# Mutating a minibinder against a GNAT family N-acetyltransferase

The target is a GNAT family N-acetyltransferase from Bifidobacterium.

Target sequence: MITYSYRQAGDDDVDVITDVYNEAVVEGGSTTDLTPVGRASRKAWLERHRDPYAVFVITAEEDGVRRDIGFASISVFYDRPGYDGVCSLAYYIARDARGSGAGAFTMRALLDECAARGMRRACTTIFADNAASTGLCERFGFTRYGYMPDAAYDSRRTLHAMSYWYVDIDR

Starting binder sequence: MSDYEYSFSAEITPDPDDPDRAVVELLLRRRNKKTGRYEVAMAVRRVPKEEAQAVIDDESYREYLRAVLNR

Structure prediction before any mutation:
């Protein structure tokens, strides 16, 4: 049995956030960064998340062993007052922790946090060929509002189409 | 008159690595009635397909998840 929970991220979480993100960068297929990022860059990124925005660490427990397996964020969608209440979501789960419900748990937690933080709409941008992230958007009732063919490279020099999704937050 | 409103849900999906097994996701959510904030915990079991419903019906998982939320 695996049990998932989460906490809001703090300064002690910069290393796990950096390591999980860089695993995704090196693997390709989920981010548009081309090379691993530095810990100072991730620390600065974490520090920019002020209320109502936040970063969370995803934790799994199995056989009494607890480990941090990923992170997720509620970020500025676009810095203009007319977009107040619209946020951008992202999440990354360590490769060895995927396929066991972590993604579904993370999305449920993000949407609940969006409601508690007063968001009216959440958006996410994902490579169109990322089947896992596409499946979660569909499962959680997101609507695709955009598609850009040949949009961006990943670290493996694969050119991906980008898809753009939103969901209204029930508050 | 609890301070929380609880909801329990479950989902069964095929195990992608074993066609005779299923992945059972057991989610307990609670909403604080005063603040409107949610808390959530999930337990995941991999079991033979024929055992999946018995896992959902076993009240001990709901009690375990309630204890997780109270930590």
């Amino acid at each position: 049995m695996i049990t998932y929970s989460y906490r809001q991220a703090g300064d002690d979480d910069v290393d796990v956030i950096t390591d999980v993100y860089n695993e995704a960068v090196v693997e390709g297929g989920s981010t548009t960064d081309l090379t691993p990022v530095g810990r100072a860059s991730r620390k600065a990124w974490l520090e920019r998340h002020r209320d109502p925005y936040a970063v969370f660490v995803i934790t799994a427990e199995e056989d009494g062993v607890r480990r941090d397996i990923g992170f997720a964020s509620i970020s500025v969608f676009y810095d203009r007052p007319g977009y107040d209440g619209v946020c951008s979501l992202a999440y990354y789960i360590a490769r060895d922790a995927r396929g066991s419900g972590a993604g579904a748990f993370t999305m449920r937690a993000l949407l609940d946090e969006c409601a508690a933080r007063g968001m009216r709409r959440a958006c996410t941008t994902i490579f169109a060929d990322n089947a896992a992230s596409t499946g979660l958007c569909e499962r959680f009732g997101f609507t695709r509002y955009g598609y850009m063919p040949d949009a961006a490279y990943d670290s493996r020099r694969t050119l991906h189409a980008m898809s753009y999704w939103y969901v209204d937050i029930d508050r | 008159m609890s301070d929380y409103e609880y909801s329990f849900s479950a989902e069964i999906t095929p195990d992608p690595d074993d066609p005779d097994r299923a992945v059972v996701e057991l989610l307990l959510r609670r909403r604080n009635k005063k603040t409107g904030r949610y808390e959530v915990a999930m337990a995941v079991r991999r079991v033979p397909k024929e055992e999946a419903q018995a896992v959902i019906d076993d009240e001990s998982y709901r009690e375990y998840l309630r204890a997780v939320l109270n930590r």

All structures and mutation effects described here come from computation, and none has been measured in an experiment.

## Step 1: p.Val40Ser + p.Met42Tyr

The p.Val40Ser + p.Met42Tyr variant is built from the template, meaning the best design so far, here the starting binder. It is predicted to be by far the weaker binder.

In the template's third strand, Val40 rests against target Tyr6, Phe105 and Ala109, while Met42 contacts target Tyr4 and Phe105 and shares a backbone hydrogen bond with Tyr4. The variant cannot be placed reliably on the target. Polar serine may suit this hydrophobic patch poorly, or tyrosine may fit badly, but the effects cannot be separated. Neither mutation is kept.

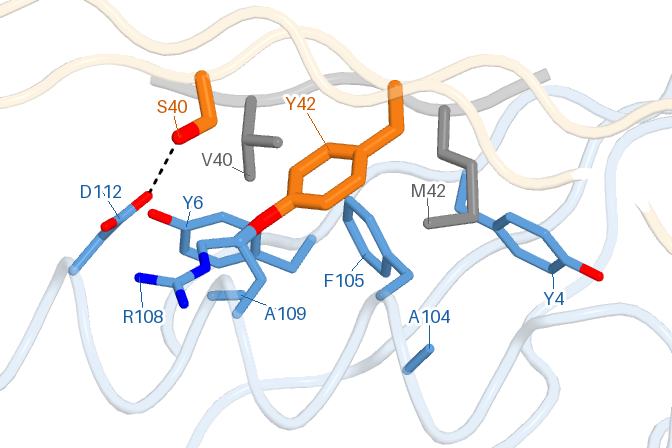
Binder p.Val40Ser + p.Met42Tyr, with old side chains in gray, new ones in orange, and target residues, including Tyr4, Tyr6, Phe105 and Ala109, in blue. Here and below, any dashes link polar atoms that lie close in one sampled model; the discussion ignores those that don't recur across predictions.

## Step 2: p.Arg45Leu

Once p.Arg45Leu is made, the predicted interaction with the target is greatly strengthened.

Binder position 45, in strand 3, lies against target Met1 both before and after. Since the partner is unchanged, the likely explanation is chemical: a nonpolar leucine suits a methionine neighbour better than a long, charged arginine does. This variant becomes the template.

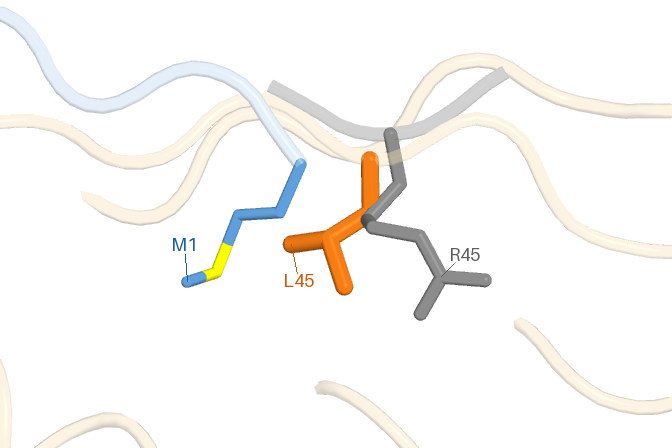
Binder p.Arg45Leu beside target Met1.

## Step 3: p.Glu39Ser

For predicted binding, p.Glu39Ser is probably a wash.

Glutamate and serine at this strand 3 position both merely graze target Tyr6, so there seems little to gain or lose. Elsewhere, binder Arg37 loses its salt bridge to target Glu113, and binder Met42 its contact with target Gly101, without evident net cost. The template retains Glu39.

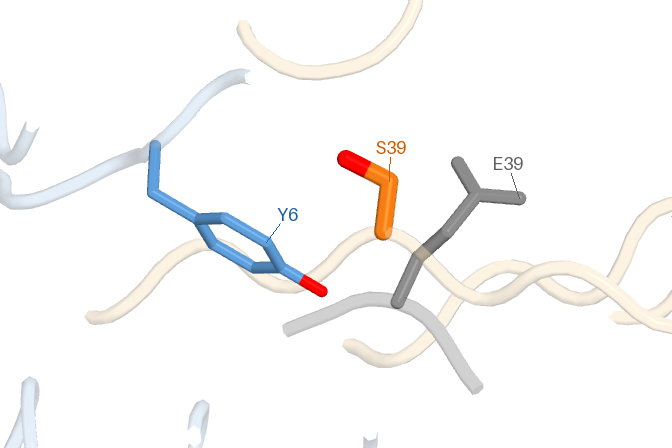
Binder p.Glu39Ser beside target Tyr6.

## Step 4: p.Val40Pro + p.Ala54Lys

Introduced into the template, p.Val40Pro + p.Ala54Lys produces a gain in computed binding.

Binder Pro40 keeps valine's contacts with target Tyr6, Phe105 and Ala109 and adds Arg108. Binder Arg29 shifts its packing from target Asp112 to Arg108, and binder Arg37 no longer sits near the similarly charged target Arg117, although binder Met42 stops packing against target Tyr4.

Position 54, in the binder's first helix, has no lasting target contact as either residue. The fit of the proline ring is thus an attractive explanation, but a contribution from lysine cannot be excluded. Both mutations enter the template.

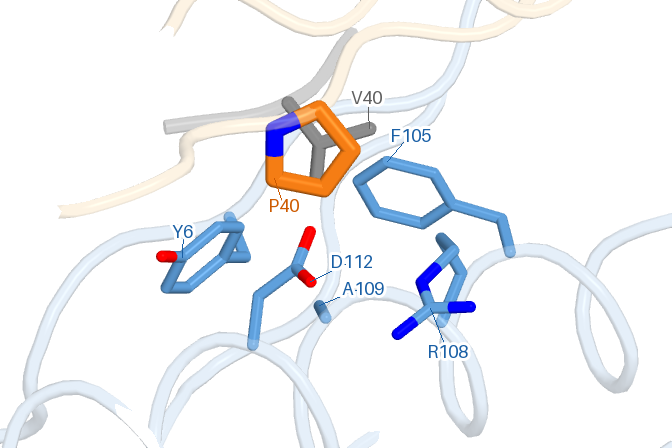
Binder p.Val40Pro among target Tyr6, Phe105, Arg108, Ala109 and Asp112.

## Step 5: p.Ala43Pro

Next comes the p.Ala43Pro variant, whose predicted binding is much weaker than the template's.

Binder Ala43 touches target Met1 and lies between Met42 and Val44, whose backbones hydrogen-bond to target Tyr4 and Ile2. With proline, no dependable bound arrangement emerges. Proline lacks an amide hydrogen and restricts backbone angles, so it plausibly distorts strand 3 just where it pairs with the target. Ala43 stays.

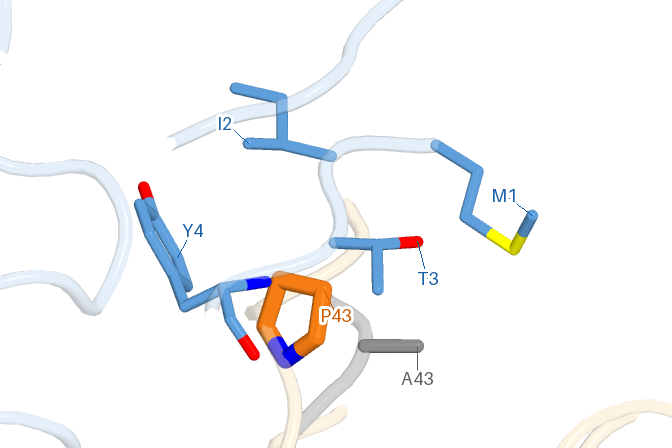
The p.Ala43Pro variant laid onto the template's pose, with target Met1, Ile2, Thr3 and Tyr4.

## Step 6: p.Tyr61Phe

The p.Tyr61Phe variant is expected to engage the target about as strongly as the template does.

Either ring at this position in binder helix 2 leans on target Met1, which suggests that the tyrosine hydroxyl adds little. The template is unchanged.

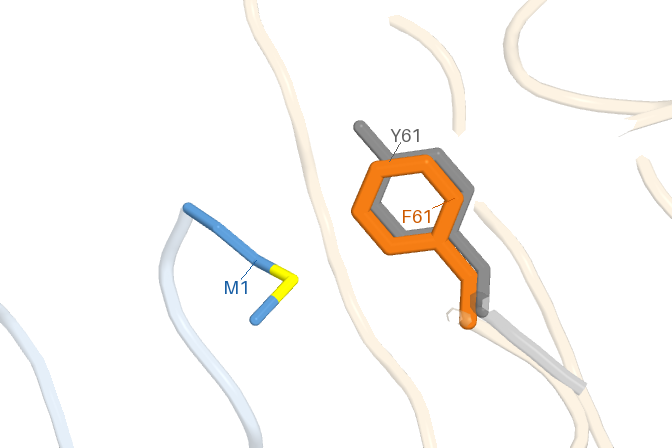
Binder p.Tyr61Phe beside target Met1.

## Step 7: p.Arg29Gly

Built from the template, the p.Arg29Gly variant is predicted to be much the weaker binder.

From binder strand 2, Arg29 forms a salt bridge with target Asp112 and lies against target Arg108 despite their like charges. Glycine keeps neither interaction. Binder Arg37, Pro40 and Val44 also lose contact with target Ala116, Arg108 and Ser100, respectively, although binder Met42 regains packing on target Tyr4. The arginine appears both to grip the target helix and to support nearby packing, and it is retained.

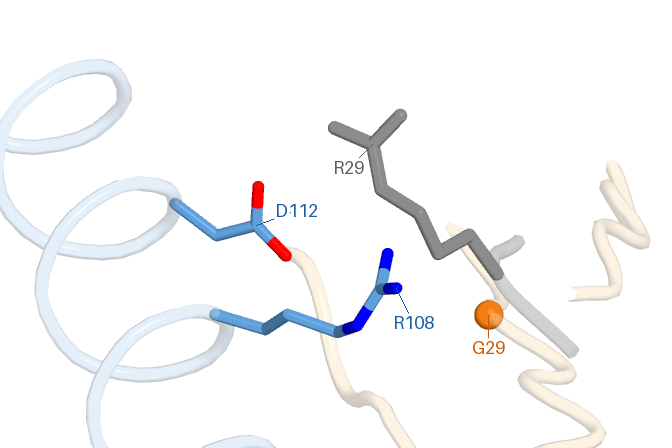
Binder p.Arg29Gly opposite target Arg108 and Asp112.

## Step 8: p.Arg30Gln

With p.Arg30Gln in place, the modelled interaction is strengthened.

Neither residue at this strand 2 position makes sustained contact with the target. Binder Glu39 now settles against target Tyr6, but the contacts offer no clear explanation for the gain. Gln30 is carried forward.

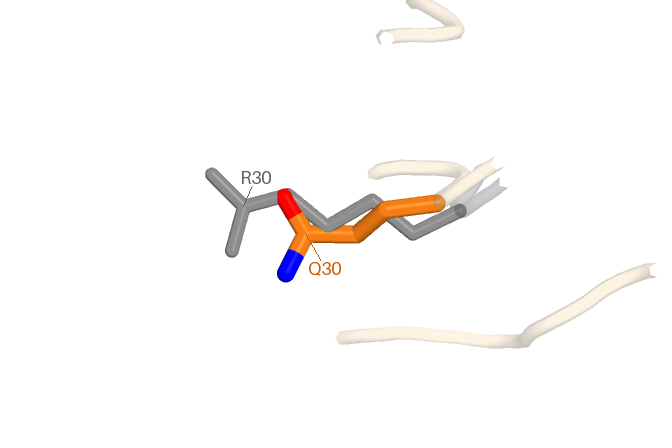
Binder p.Arg30Gln, with no target residue near enough to be drawn.

## Step 9: p.Met42Tyr

The prediction for p.Met42Tyr alone is a large impairment of binding.

The backbone hydrogen bond to target Tyr4 survives, as does contact with Phe105, but the side chain trades target Ala104 for packing against Tyr4 and Gly101. Binder Glu39 and Val68 also slip from target Tyr6 and Thr3. A rigid aromatic ring probably cannot follow the contour that flexible methionine fills. This mutation may therefore have contributed to the loss in step 1, on a different template. Met42 stays.

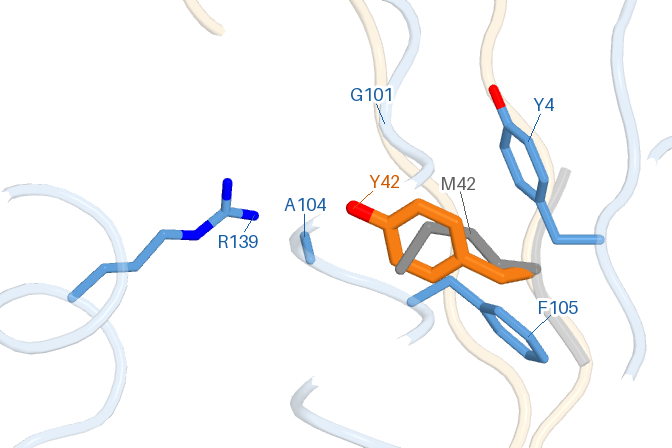
Binder p.Met42Tyr among target Tyr4, Gly101, Ala104, Phe105 and Arg139.

## Step 10: p.Pro40Ala

Introduced into the template, p.Pro40Ala produces a loss in predicted binding.

Binder Pro40 reaches target Tyr6, Phe105, Arg108 and Ala109, whereas alanine reaches only Phe105. Surrounding contacts rearrange, and gains such as a backbone hydrogen bond from binder Tyr38 to target Tyr6 do not compensate. A methyl group seems too small to cover this patch. The template keeps Pro40.

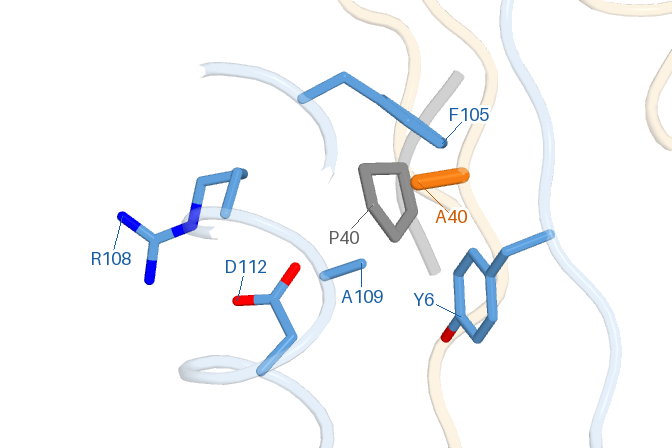
Binder p.Pro40Ala among target Tyr6, Phe105, Arg108, Ala109 and Asp112.

## Step 11: p.Pro40Thr + p.Met42Ile

Here the variant is p.Pro40Thr + p.Met42Ile, and its computed binding is far weaker than the template's.

Binder Pro40 and Met42 together cover the area around target Phe105. The variant's placement is too uncertain to read new contacts from. Both replacements branch close to the backbone, and threonine adds polarity, so either could spoil the fit. Neither is adopted.

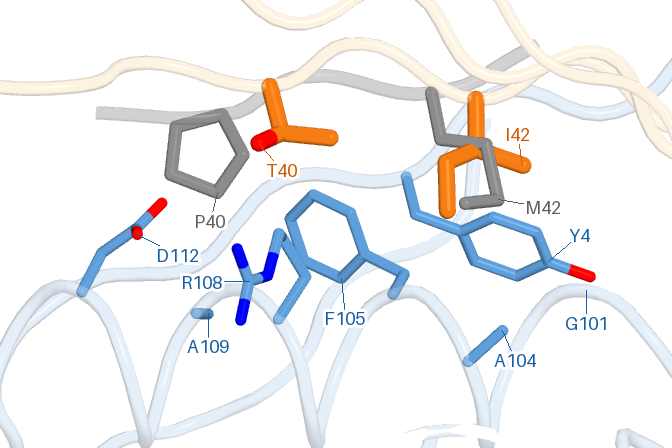
Binder p.Pro40Thr + p.Met42Ile with target residues including Tyr4, Ala104, Phe105 and Arg108.

## Step 12: p.Leu27Phe + p.Val68Lys

The p.Leu27Phe + p.Val68Lys variant is predicted to engage the target less strongly than the template does.

In binder strand 2, Phe27 keeps leucine's contact with target Arg108 and adds Ala104 and Phe105. In helix 2, Lys68 still touches target Thr3 and gains a salt bridge to Glu61. However, binder Met42 loses target Ala104, and binder Arg71 loses its own bridge to Glu61. The new side chains may simply be taking partners from existing ones. The template stands.

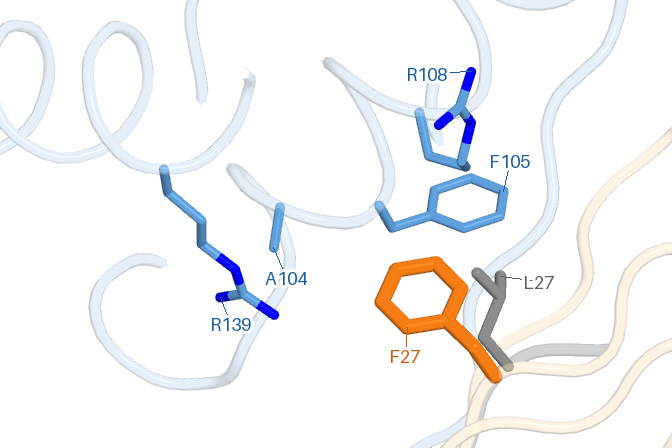
Binder p.Leu27Phe near target Ala104, Phe105, Arg108 and Arg139.

## Step 13: p.Glu25Trp + p.Tyr64Thr

The p.Glu25Trp + p.Tyr64Thr variant is made from the template and is modelled as the weaker binder.

In binder strand 2, Trp25 exchanges glutamate's salt bridge to target Arg139 for contact with Gly101. In helix 2, Thr64 only brushes target Met1 and Thr3, where tyrosine rests against both. The lost charge pair, the lost aromatic packing or both could be responsible. Neither mutation is kept.

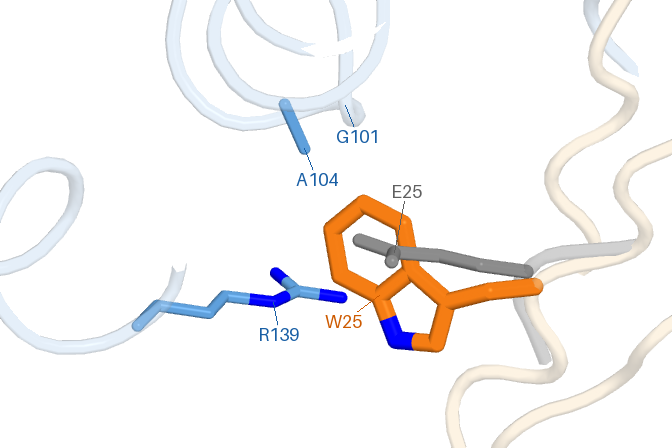
Binder p.Glu25Trp near target Gly101, Ala104 and Arg139.

## Step 14: p.Arg37Leu + p.Met42Val

Once p.Arg37Leu + p.Met42Val is made, the predicted interaction is severely undermined.

In the template's strand 3, Arg37 pairs with target Glu113 and touches Ala116. The variant yields no trustworthy complex. Leucine cannot form that salt bridge, and valine may fall short of target Ala104 and Phe105. The bridge disappears at no net cost in step 3, which casts suspicion on Val42 without isolating it. The template is unchanged.

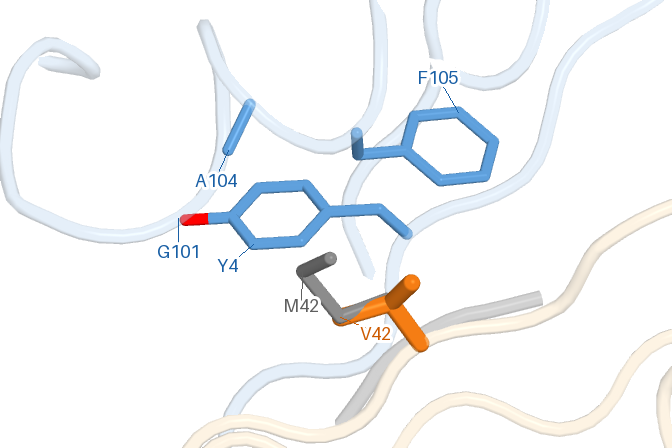
Binder p.Met42Val with target Tyr4, Gly101, Ala104 and Phe105.

## Step 15: p.Leu45Met + p.Val68Asp

The expected effect of p.Leu45Met + p.Val68Asp on binding is an impairment.

Binder Met45 preserves leucine's contact with target Met1. Binder Asp68, however, gives up valine's packing against target Thr3 and brings a negative charge near target Glu61. Repulsion and lost packing are plausible causes, though position 45 may also contribute. Both mutations are dropped.

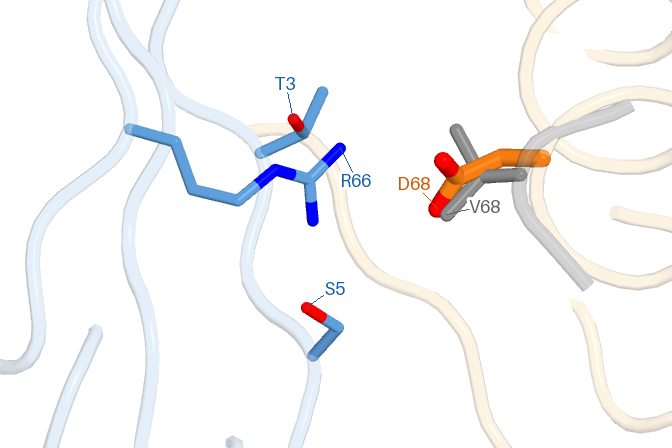
Binder p.Val68Asp near target Thr3, Ser5 and Arg66.

## Step 16: p.Arg29Asn

Placed in the template, p.Arg29Asn produces a large loss in computed binding.

Binder Asn29 hydrogen-bonds to target Asp112 in place of the salt bridge, and neither it nor binder Pro40 packs against target Arg108. As with glycine, relieving the like-charge pairing does not pay, suggesting that arginine's reach and charge matter more. Arg29 remains.

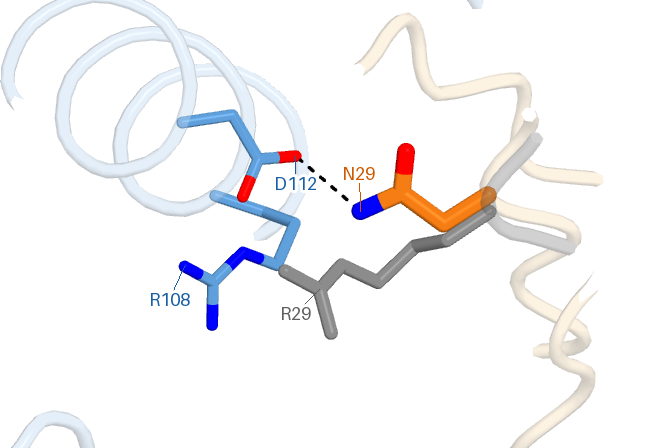
Binder p.Arg29Asn opposite target Arg108 and Asp112.

## Step 17: p.Tyr38Phe

For the p.Tyr38Phe variant, predicted binding is on par with the template's.

Both rings at this strand 3 position lie against target Asp112, so the hydroxyl looks dispensable. Binder Met42 loses contact with target Ala104 without a clear penalty. The template keeps Tyr38.

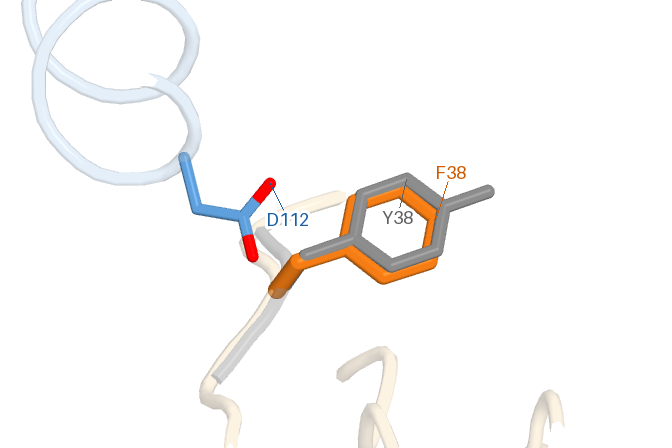
Binder p.Tyr38Phe beside target Asp112.

## Step 18: p.Leu45Val + p.Arg71Tyr

The p.Leu45Val + p.Arg71Tyr variant is expected to engage the target less strongly than the template does.

Binder Val45 still touches target Met1. At the binder's C-terminus, Arg71 bridges to target Glu61 while lying near the positive Arg66, whereas Tyr71 finds no stable partner. The bridge from binder Arg37 to target Glu113 also disappears. Lost charge pairing may explain the result, but so may the smaller side chain at 45. Neither mutation is adopted.

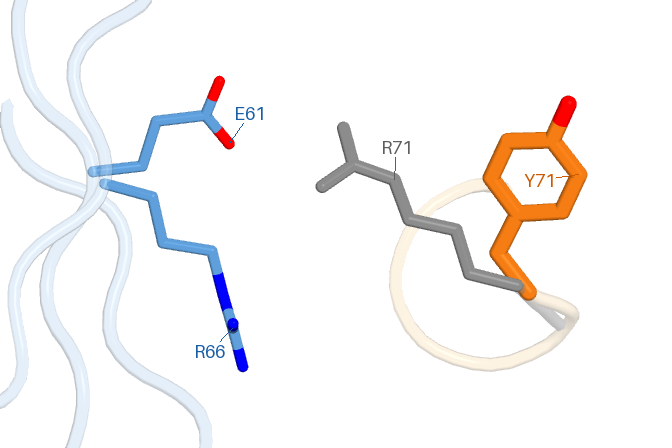
Binder p.Arg71Tyr near target Glu61 and Arg66.

## The final design

The best design is the template established in step 8, carrying p.Arg30Gln + p.Val40Pro + p.Arg45Leu + p.Ala54Lys. Its interface is modelled with confidence, and its predicted binding is far stronger than the starting binder's.

Final binder sequence: MSDYEYSFSAEITPDPDDPDRAVVELLLRQRNKKTGRYEPAMAVLRVPKEEAQKVIDDESYREYLRAVLNR

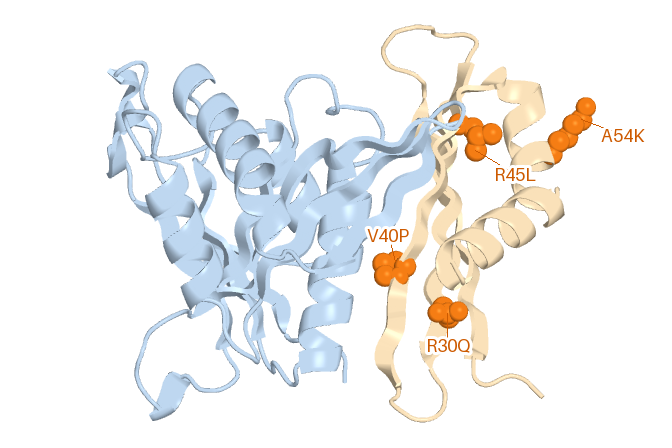
The whole final complex, with the target in pale blue, the binder in pale orange, and side chains that differ from the start as orange spheres.

## What this target wants from a binder

The predictions favor a binder strand that pairs with the target's N-terminal strand, joining the backbones of binder Met42 and Val44 to target Tyr4 and Ile2. Around target Phe105, they favor well-fitted nonpolar side chains: proline over alanine at binder position 40, and methionine over tyrosine at 42. Around target Met1, they favor leucine over arginine at 45, alongside the aromatic rings at 61 and 64. Tyrosine and phenylalanine serve about equally at 38 and 61.

Among charged binder residues, Arg29 opposite target Asp112 has the clearest support. Glu25 facing target Arg139 and Arg71 facing target Glu61 also look worth keeping, though the evidence comes from paired mutations. Glutamine is preferred to arginine at 30 for reasons that remain unclear.

The predictions argue against proline at binder position 43, short neutral residues at 29 and tyrosine at 42. More tentatively, they disfavor polar residues at 40, β-branched residues at 42 and a negative charge at 68.